Designing a minibinder against EcfA1 from Clostridium novyi

The target is EcfA1, an ATP-binding protein of an energy-coupling factor transporter from Clostridium novyi. The starting design, a 94-residue minibinder with three helices, sits mainly against helices near the target's C-terminus, where nonpolar side chains lie beside acidic ones. Every structure and binding outcome here is computed rather than measured.

Target sequence: MNENMIECKNVVYKYEKAEEESKVAVDNVNLDIKKGEFLVVLGHNGSGKSTLSKHMNALLLPSEGTVYVSGMDTKDESNIWKIRNNAGMVFQNPDNQLVATIVEEDVAFGPENLGIAPDEIRSRVDEALKRVNMYEYRRYAPHLLSGGQKQRIAIAGILAMRPECIIFDEPTAMLDPSGRKEVVNTIKELNERYGITIILITHYMEEAVEADRIVVMDKGKIVMEGTPREIFSNVPLMKNIGLDVPQMTELAYELQNSGVNIASDILTIDEMVNALCQLK

Starting design: DPLVERGIRMQAGLESLMLVIIQVEDEFDRLYDDLSREERREYREELRELYRRYRELRRRFINNLVAFARQFINGGSNLTPEELRATFARILGE

Predicted starting complex, target first:
């Protein structure tokens, strides 16, 4: 039985540019993602993280190498429909992803296109909206909703397709802090409660703290991989590649450098409070 | 109590500095996102100056946060663990 949801094997992707030579956006990437895993991909804009993520549901096809989604080669055109139904994608601007004038109709769009029976469509839509805590808004027009609510409706639209995997491409980038928290909590629950494989593309370090594994991209390459504690405990290395660490991690690092006997792998406010109280 | 008053002033200073950092970050993001690749080249020095100011404000913020944490460790604060948690959450914009 294949334990991998996604396999990237020597993946290269080149954009074509009219004024200059092709730019290599993804440069020989190898990455296996297990079923049920919560993986975060970190990197700057231009690191290749968004381009790599579009290979994971076959929006982009590799220039070289191979991508498998649930064992299906993305370059095989007979697989594309099944891949995209099984690996859904949520983008950073929910207004670009919502298509209908009523929330429940928007969520129904995918199942209707699959030709699913009306009774089952109703069940899928209701279930999807309940999983993102938006069922009570099912008859609202999307323009009445906050950005965070709109993003949860976009997630529900993907959930109604009953995917094994969801790729989130900077899903909180256009949200206020409250909306960010709502969306991040929804993503975490989809993984923990429903076993959905999550790939989260972000440049917000605090969103990566709850991941099973972090992959760091720079200049089209994977340059680091590990658990959140492994990745963030090396503050100089993260800073050298131009990335931050969680704010409490940076505080712990600076306290340690000033002579305070404190753990270098602190990630959260709770962990920092506990550590400071023990030192007092 | 002079130690309590100092702690309150440190908290207010951290909150104020975080607001300025957010404003500078928002200004950079709006300018950067509104510019084409050619325009980013033309405004390169303005973007660099905004980024330099952002980094300097971040450095000051972390130094002040270290000072706040050290005051707590050294007994210069009578915050409970719950109050300390709430203070960090407030300072960091949660």
């Amino acid at each position: 039985m294949n334990e991998n949801m996604i396999e990237c094997k020597n993946v290269v992707y080149k954009y074509e540019k009219a004024e200059e030579e092709s730019k290599v956006a993804v440069d020989n990437v190898n990455l296996d993602i297990k079923k049920g895993e919560f993986l975060v991909v970190l990197g700057h804009n231009g690191s290749g993280k968004s381009t790599l993520s579009k290979h994971m549901n076959a929006l982009l096809l590799p220039s070289e190498g191979t991508v498998y989604v649930s064992g299906m080669d993305t370059k095989d055109e007979s697989n594309i429909w099944k891949i995209r139904n099984n690996a859904g994608m949520v983008f950073q601007n929910p207004d670009n992803q919502l298509v209908a004038t009523i929330v429940e109709e928007d969520v129904a769009f995918g199942p209707e296109n699959l030709g699913i029976a009306p009774d089952e469509i109703r069940s899928r839509v209701d279930e999807a909206l309940k999983r993102v805590n938006m069922y009570e808004y099912r008859r609202y027009a999307p323009h009445l909703l906050s950005g965070g609510q709109k993003q949860r409706i976009a997630i529900a639209g993907i959930l109604a397709m009953r995917p094994e995997c969801i790729i989130f491409d900077e899903p909180t980038a256009m949200l206020d802090p409250s909306g960010r928290k709502e969306v991040v909590n929804t993503i975490k629950e989809l993984n923990e409660r429903y076993g959905i494989t999550i790939i989260l593309i972000t440049h917000y370090m605090e969103e990566a703290v709850e991941a099973d594994r972090i992959v760091v991209m720079d200049k089209g390459k994977i340059v680091m991989e590990g658990t959140p504690r492994e990745i963030f405990s090396n503050v100089p290395l993260m800073k050298n590649i131009g990335l931050d660490v969680p704010q409490m991690t940076e505080l712990a690092y600076e306290l340690q450098n000033s002579g305070v006997n404190i753990a270098s792998d602190i990630l959260t406010i709770d962990e920092m409070v506990n550590a400071l109280c023990q030192l007092k | 109590d002079p130690l309590v008053e100092r702690g309150i002033r440190m908290q207010a200073g951290l909150e104020s500095l975080m607001l300025v950092i957010i404003q500078v970050e928002d200004e950079f993001d709006r300018l950067y996102d509104d510019l084409s690749r050619e325009e980013r080249r033309e405004y390169r020095e303005e973007l660099r100056e905004l980024y330099r100011r952002y980094r300097e404000l971040r450095r000051r913020f972390i130094n002040n946060l270290v000072a706040f944490a050290r005051q707590f460790i050294n007994g210069g604060s009578n915050l409970t663990p719950e109050e300390l948690r709430a203070t960090f959450a407030r300072i960091l914009g949660e």

All changes are in the binder. Each design is made from, and compared with, the working design, meaning the best so far.

1. Q: What do R70Q and F72Y, both in helix 2, do to the starting design? A: Predicted affinity stays about the same, and neither change is kept. Gln70 retains Arg70's hydrogen bond to target Ser258 but loses the one to that residue's backbone. Tyr72 lies against target Leu276, Cys277 and Lys280 just as Phe72 does, suggesting that either aromatic ring suits this spot.

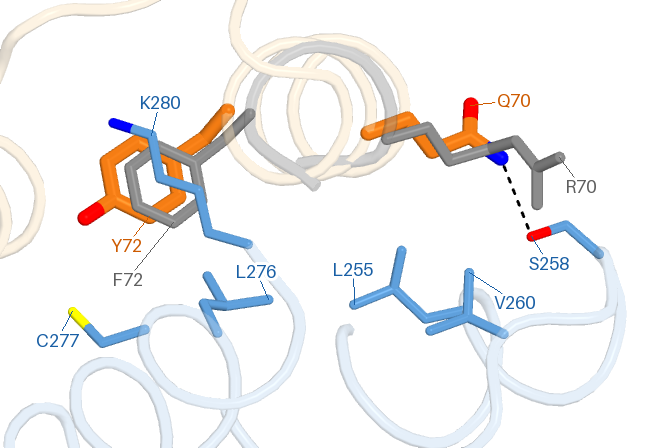
F72Y and R70Q near target Ser258, Leu276, Cys277 and Lys280, with old side chains gray, new ones orange and target residues blue. The close-ups each come from a single predicted structure, whose polar contacts are dashed; some don't hold up in repeat predictions, and the text doesn't count them.

2. Q: How does a design with A67R and R70I in helix 2 fare? A: It is level in predicted affinity, so the working design stands. Neither Ala67 nor Arg67 makes lasting contact with the target. Ile70 trades hydrogen bonds to target Ser258 for nonpolar contact with Leu255, while binder Ile73 loses touch with target Val260. The Ser258 bonds appear dispensable.

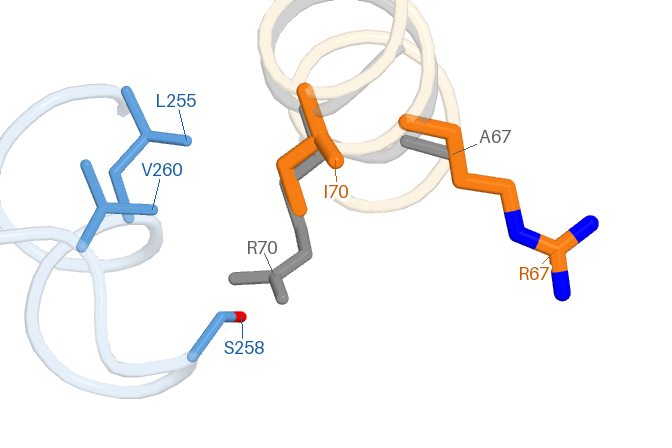
R70I and A67R, with target Leu255, Ser258 and Val260.

3. Q: What follows from P81A and A89T in helix 3? A: Predicted affinity hardly moves, and both are left behind. Pro81 rests against target Cys277, whereas the smaller Ala81 only grazes Cys277 and Val273. Position 89 merely brushes target Ile269, whether it is alanine or threonine.

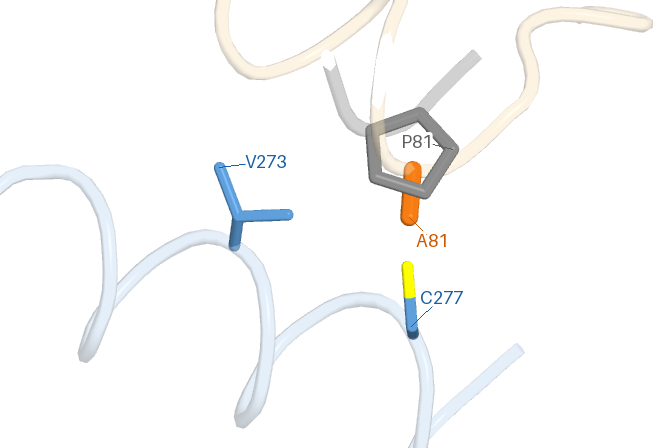
P81A, with target Val273 and Cys277.

4. Q: What happens with R37K in helix 2 and A89L in helix 3? A: There is no real change in predicted affinity, and the starting design remains the working design. Lys37 keeps the positive charge but not Arg37's salt bridge to target Glu20. Leu89 reaches far enough to sit against target Ile269. The loss and gain may cancel, or both may be minor.

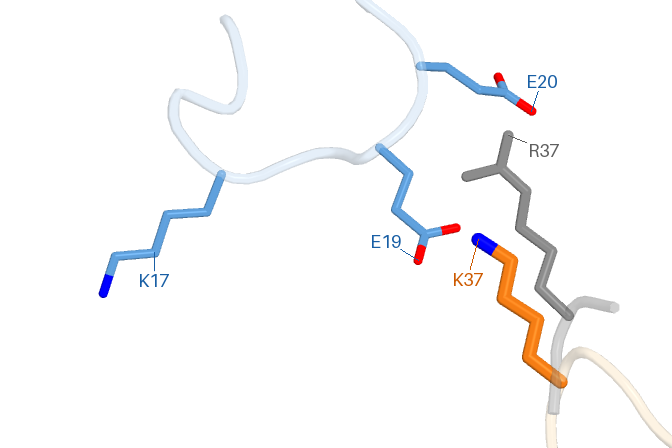
R37K, with target Lys17, Glu19 and Glu20.

5. Q: What is the effect of D33F in helix 1? A: Predicted affinity is higher, and this becomes the working design. Asp33 has no stable partner, but Phe33 settles against target Ala173 and His203. Nearby, binder Asp29 gains a hydrogen bond to target Tyr204, and binder Tyr32 both touches and hydrogen-bonds to target Asn45. Replacing a charge with a nonpolar ring plausibly helps helix 1 engage these target loops.

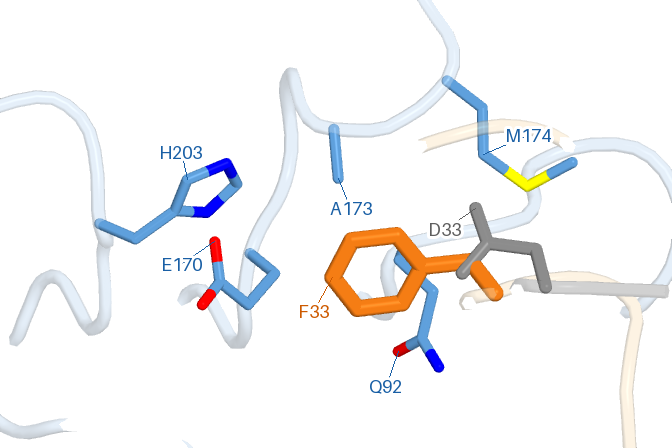
D33F, with the old binder laid onto the new pose, near target Gln92, Ala173, Met174 and His203.

6. Q: How do F88Y in helix 3 and E94D at the binder's C-terminus compare? A: The pair leaves predicted affinity much as it is and is not adopted. Phe88 nestles among target Met248, Leu251, Ile269, Met272, Val273 and Leu276. Tyr88 stays in this nonpolar patch but loses Leu251 and Met272, while binder Phe61 and Leu65 pick up target Gln247. Either acid at position 94 only skims target Lys181 and Ile269.

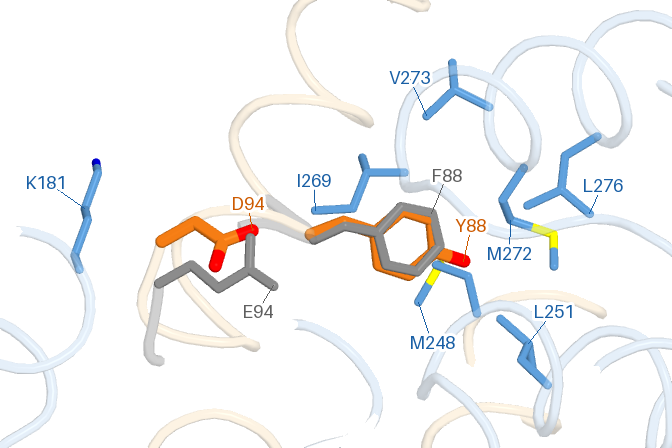
F88Y and E94D, with target Lys181, Met248, Leu251, Ile269 and Met272.

7. Q: What comes of D26L in helix 1 with I73L in helix 2? A: This design has higher predicted affinity, and both changes are carried forward. Asp26 scarcely reaches target Arg180, whereas Leu26 makes nonpolar contact with Met174. Leu73 keeps Ile73's target partners, Val260, Leu276 and Leu279. Binder Tyr32 loses its hydrogen bond to target Asn45, and binder Ala69 its contact with target Leu251. The new Met174 contact could explain the gain, but neither change is tested alone.

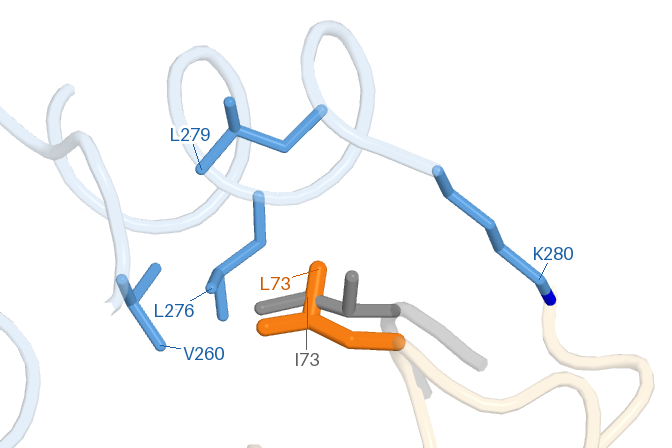
I73L, with target Val260, Leu276, Leu279 and Lys280.

8. Q: Where do D29N in helix 1 and L92Q in helix 3 leave the design? A: With both, predicted affinity is higher, making this the working design. Asp29 hydrogen-bonds to target His203 and Tyr204; the neutral Asn29 bonds to Asn45 instead. Leu92 lies against target Gln247, Met248 and Ile269, while Gln92 gives up Met248, keeps Ile269 and hydrogen-bonds to Gln247. Amides may suit these partly polar surroundings, though the credit cannot be divided. The gain comes despite binder Arg58 moving close to the like-charged target Lys239.

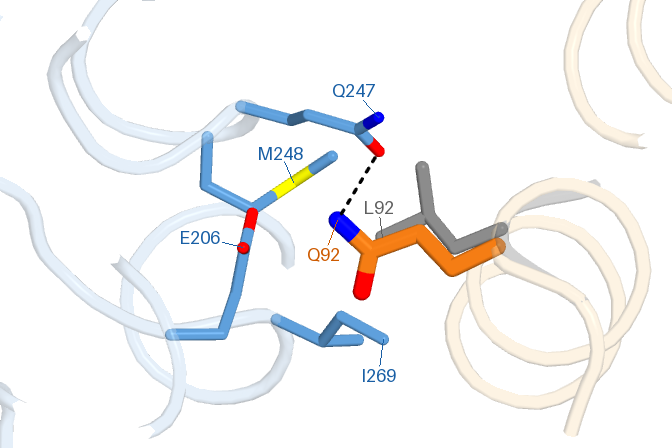
L92Q, with target Glu206, Gln247, Met248 and Ile269.

9. Q: What does R85F do in helix 3? A: Predicted affinity is essentially unchanged, so Arg85 stays. The arginine leans on target Ile269 and Val273 and forms a salt bridge with Asp270. Phe85 covers the same residues without a charge, suggesting that the salt bridge is replaceable.

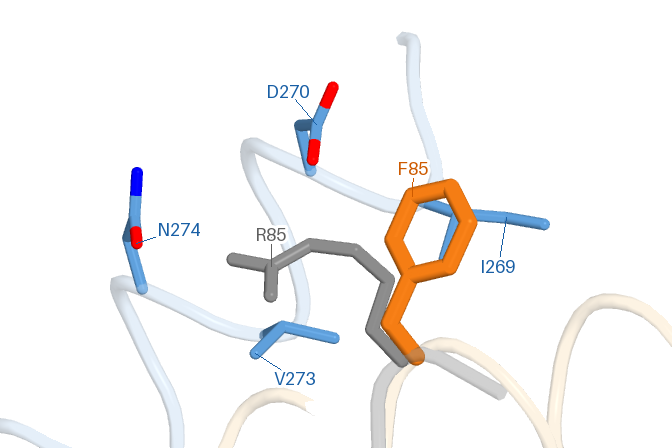
R85F, with target Ile269, Asp270 and Val273.

10. Q: What happens when F33D restores the original residue in helix 1? A: The two designs are about equal in predicted affinity, and Phe33 is retained. In the working design, the ring now lies against target Tyr15 and Lys17, away from its earlier partners. Asp33 forms a salt bridge with Lys17, which may compensate for the lost packing. A change's value can evidently depend on the rest of the design.

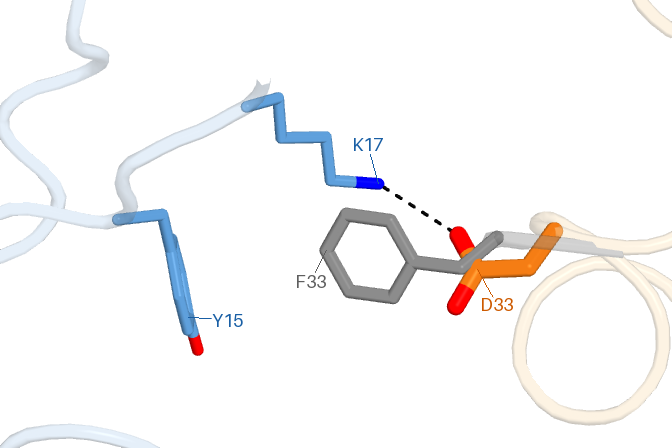
F33D, with target Tyr15 and Lys17.

11. Q: How does the design respond to L19F in helix 1 and F88W in helix 3? A: Predicted affinity is lower, and both are dropped. Leu19 lightly touches target Ala173, Leu175 and Tyr204; Phe19 holds no lasting contact. Trp88 keeps Phe88's partners except target Val273. Along helix 1, binder Gln11, Glu15 and Met18 lose target Gln247, Arg180 and His203, respectively, while binder Ile22, Glu25 and Asn29 find new partners. Either larger ring might be displacing that helix.

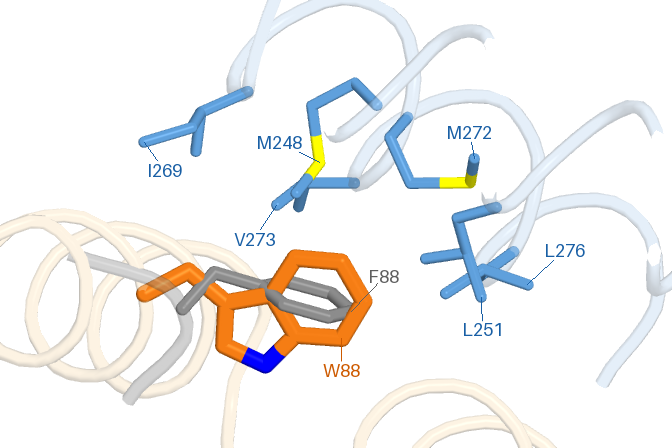
F88W, with target Met248, Leu251, Ile269, Met272, Val273 and Leu276.

12. Q: What results from F61M in helix 2 together with the terminal E94D? A: The result is lower predicted affinity, so the working design stands. Phe61 presses against target Gln247, which Met61 hardly reaches. Asp94 forms a salt bridge with target Lys181, where Glu94 has no partner. The binder shifts, and its Gln11, Glu15 and Met18 again lose their contacts as Ile22 and Glu25 gain others. Since E94D is tolerated in design 6, losing the ring is the likelier cause, though it is not isolated.

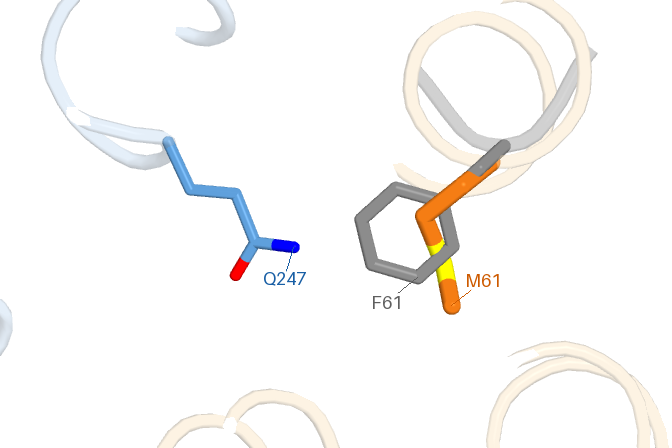
F61M, with target Gln247.

13. Q: What is the outcome of I22L in helix 1? A: Predicted affinity holds steady, and Ile22 is kept. Both isomers fit against target Ala173, His203 and Tyr204, so the position of the side chain's branch seems unimportant.

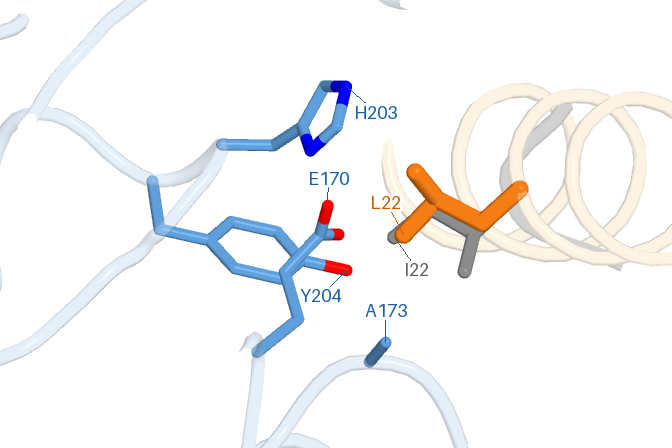
I22L, with target Ala173, His203 and Tyr204.

14. Q: How do S77Y, in the loop after helix 2, and F88A, in helix 3, turn out? A: Little changes in predicted affinity, and neither is taken forward. Position 77 hydrogen-bonds to target Lys280 through its backbone, which tyrosine supplies as well as serine. Ala88 gives up all of Phe88's packing except that with target Ile269, and binder Arg85 loses its own contact with Ile269. The contacts do not explain why so large a loss is tolerated.

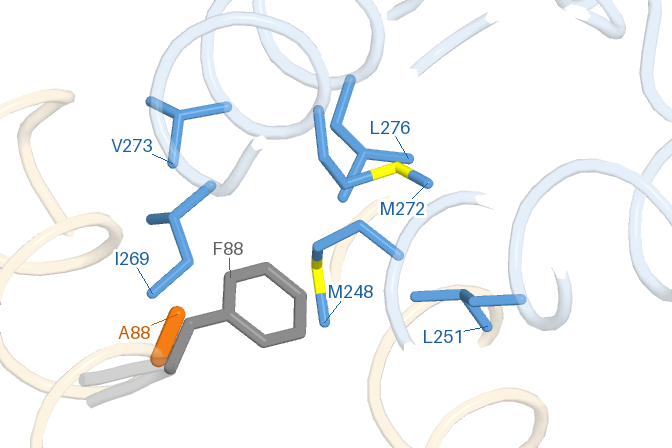
F88A, with target Met248, Leu251, Ile269, Met272, Val273 and Leu276.

15. Q: What does R85H bring to helix 3? A: It brings similar predicted affinity, so Arg85 remains. His85 rests against target Ile269, Asp270 and Val273, with a hydrogen bond to Asp270 replacing the salt bridge. Elsewhere, binder Arg40 pairs with target Glu20. As with Phe85, covering this surface appears to be enough.

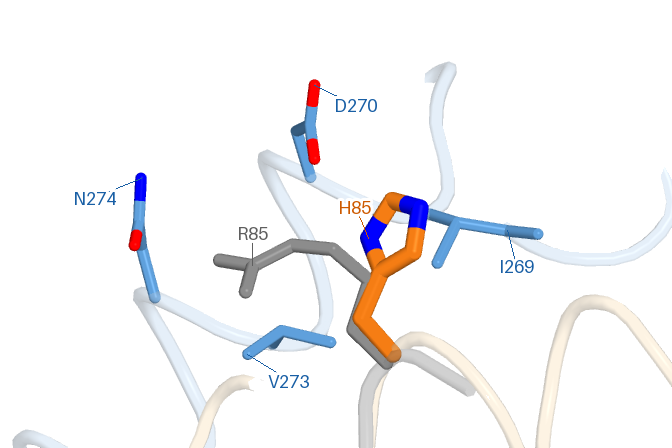
R85H, with target Ile269, Asp270 and Val273.

16. Q: What do E25P in helix 1 and R58F in helix 2 do? A: Here predicted affinity is lower, and the changes are discarded. Pro25 still touches target Asn45 but loses Glu25's hydrogen bond to His203. Arg58 forms salt bridges with target Asp244 and Glu250 and hydrogen-bonds to the Val245 backbone; Phe58 simply lies against Glu250. Binder Met18, Asn29 and Phe33 also lose contacts. Proline may distort helix 1, and an uncharged ring cannot pair with acids, so either could be responsible.

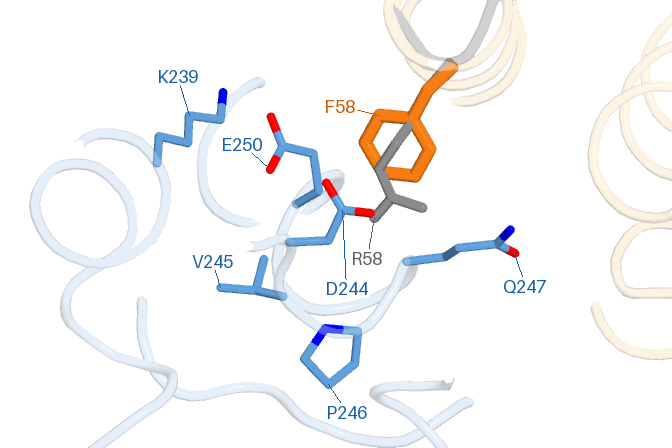
R58F, with target Lys239, Asp244, Val245 and Glu250.

The best overall is design 8, carrying D26L, D29N, D33F, I73L and L92Q. Its predicted affinity is far higher than the starting design's, and its interface is modelled with confidence.

Final design: DPLVERGIRMQAGLESLMLVIIQVELEFNRLYFDLSREERREYREELRELYRRYRELRRRFINNLVAFARQFLNGGSNLTPEELRATFARIQGE

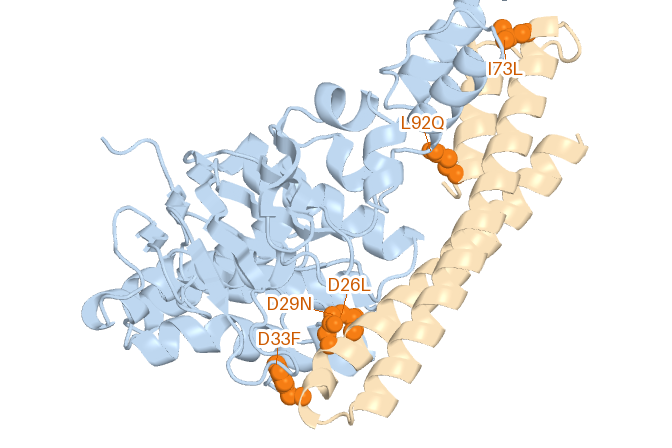
The final complex, with the target pale blue, the binder pale orange and side chains that differ from the start as orange spheres.

What does this target want from a binder? The predictions favor nonpolar side chains over its C-terminal helices. Binder Leu65, Val66, Ala69, Phe72, Leu73, Leu84 and Phe88 cover the surface around target Leu251, Leu255, Val273 and Leu276, although several are never varied and Phe88 proves replaceable. Beside that patch, the favored design places a positive Arg58 against target Asp244 and Glu250, and an aromatic Phe61 and a hydrogen-bonding Gln92 against target Gln247.

The predictions also favor helix 1 lying along the target's loops, and every improvement includes replacing an aspartate on that helix with an uncharged residue. Nonpolar Met18 and Ile22 meet target His203 and Tyr204, and Leu26 ends up against target Gln92. Binder Gln11, Glu15, Glu25 and Asn29 supply polar links to target Gln247, Arg180, His203 and Asn45, respectively. Binder positions 70 and 85 accept varied chemistry, as does 33 in the final setting.

The combinations to avoid, by these predictions, are larger rings at 19 and 88, methionine at 61 with aspartate at 94, and proline at 25 with phenylalanine at 58. Each pair disturbs the contacts of helix 1.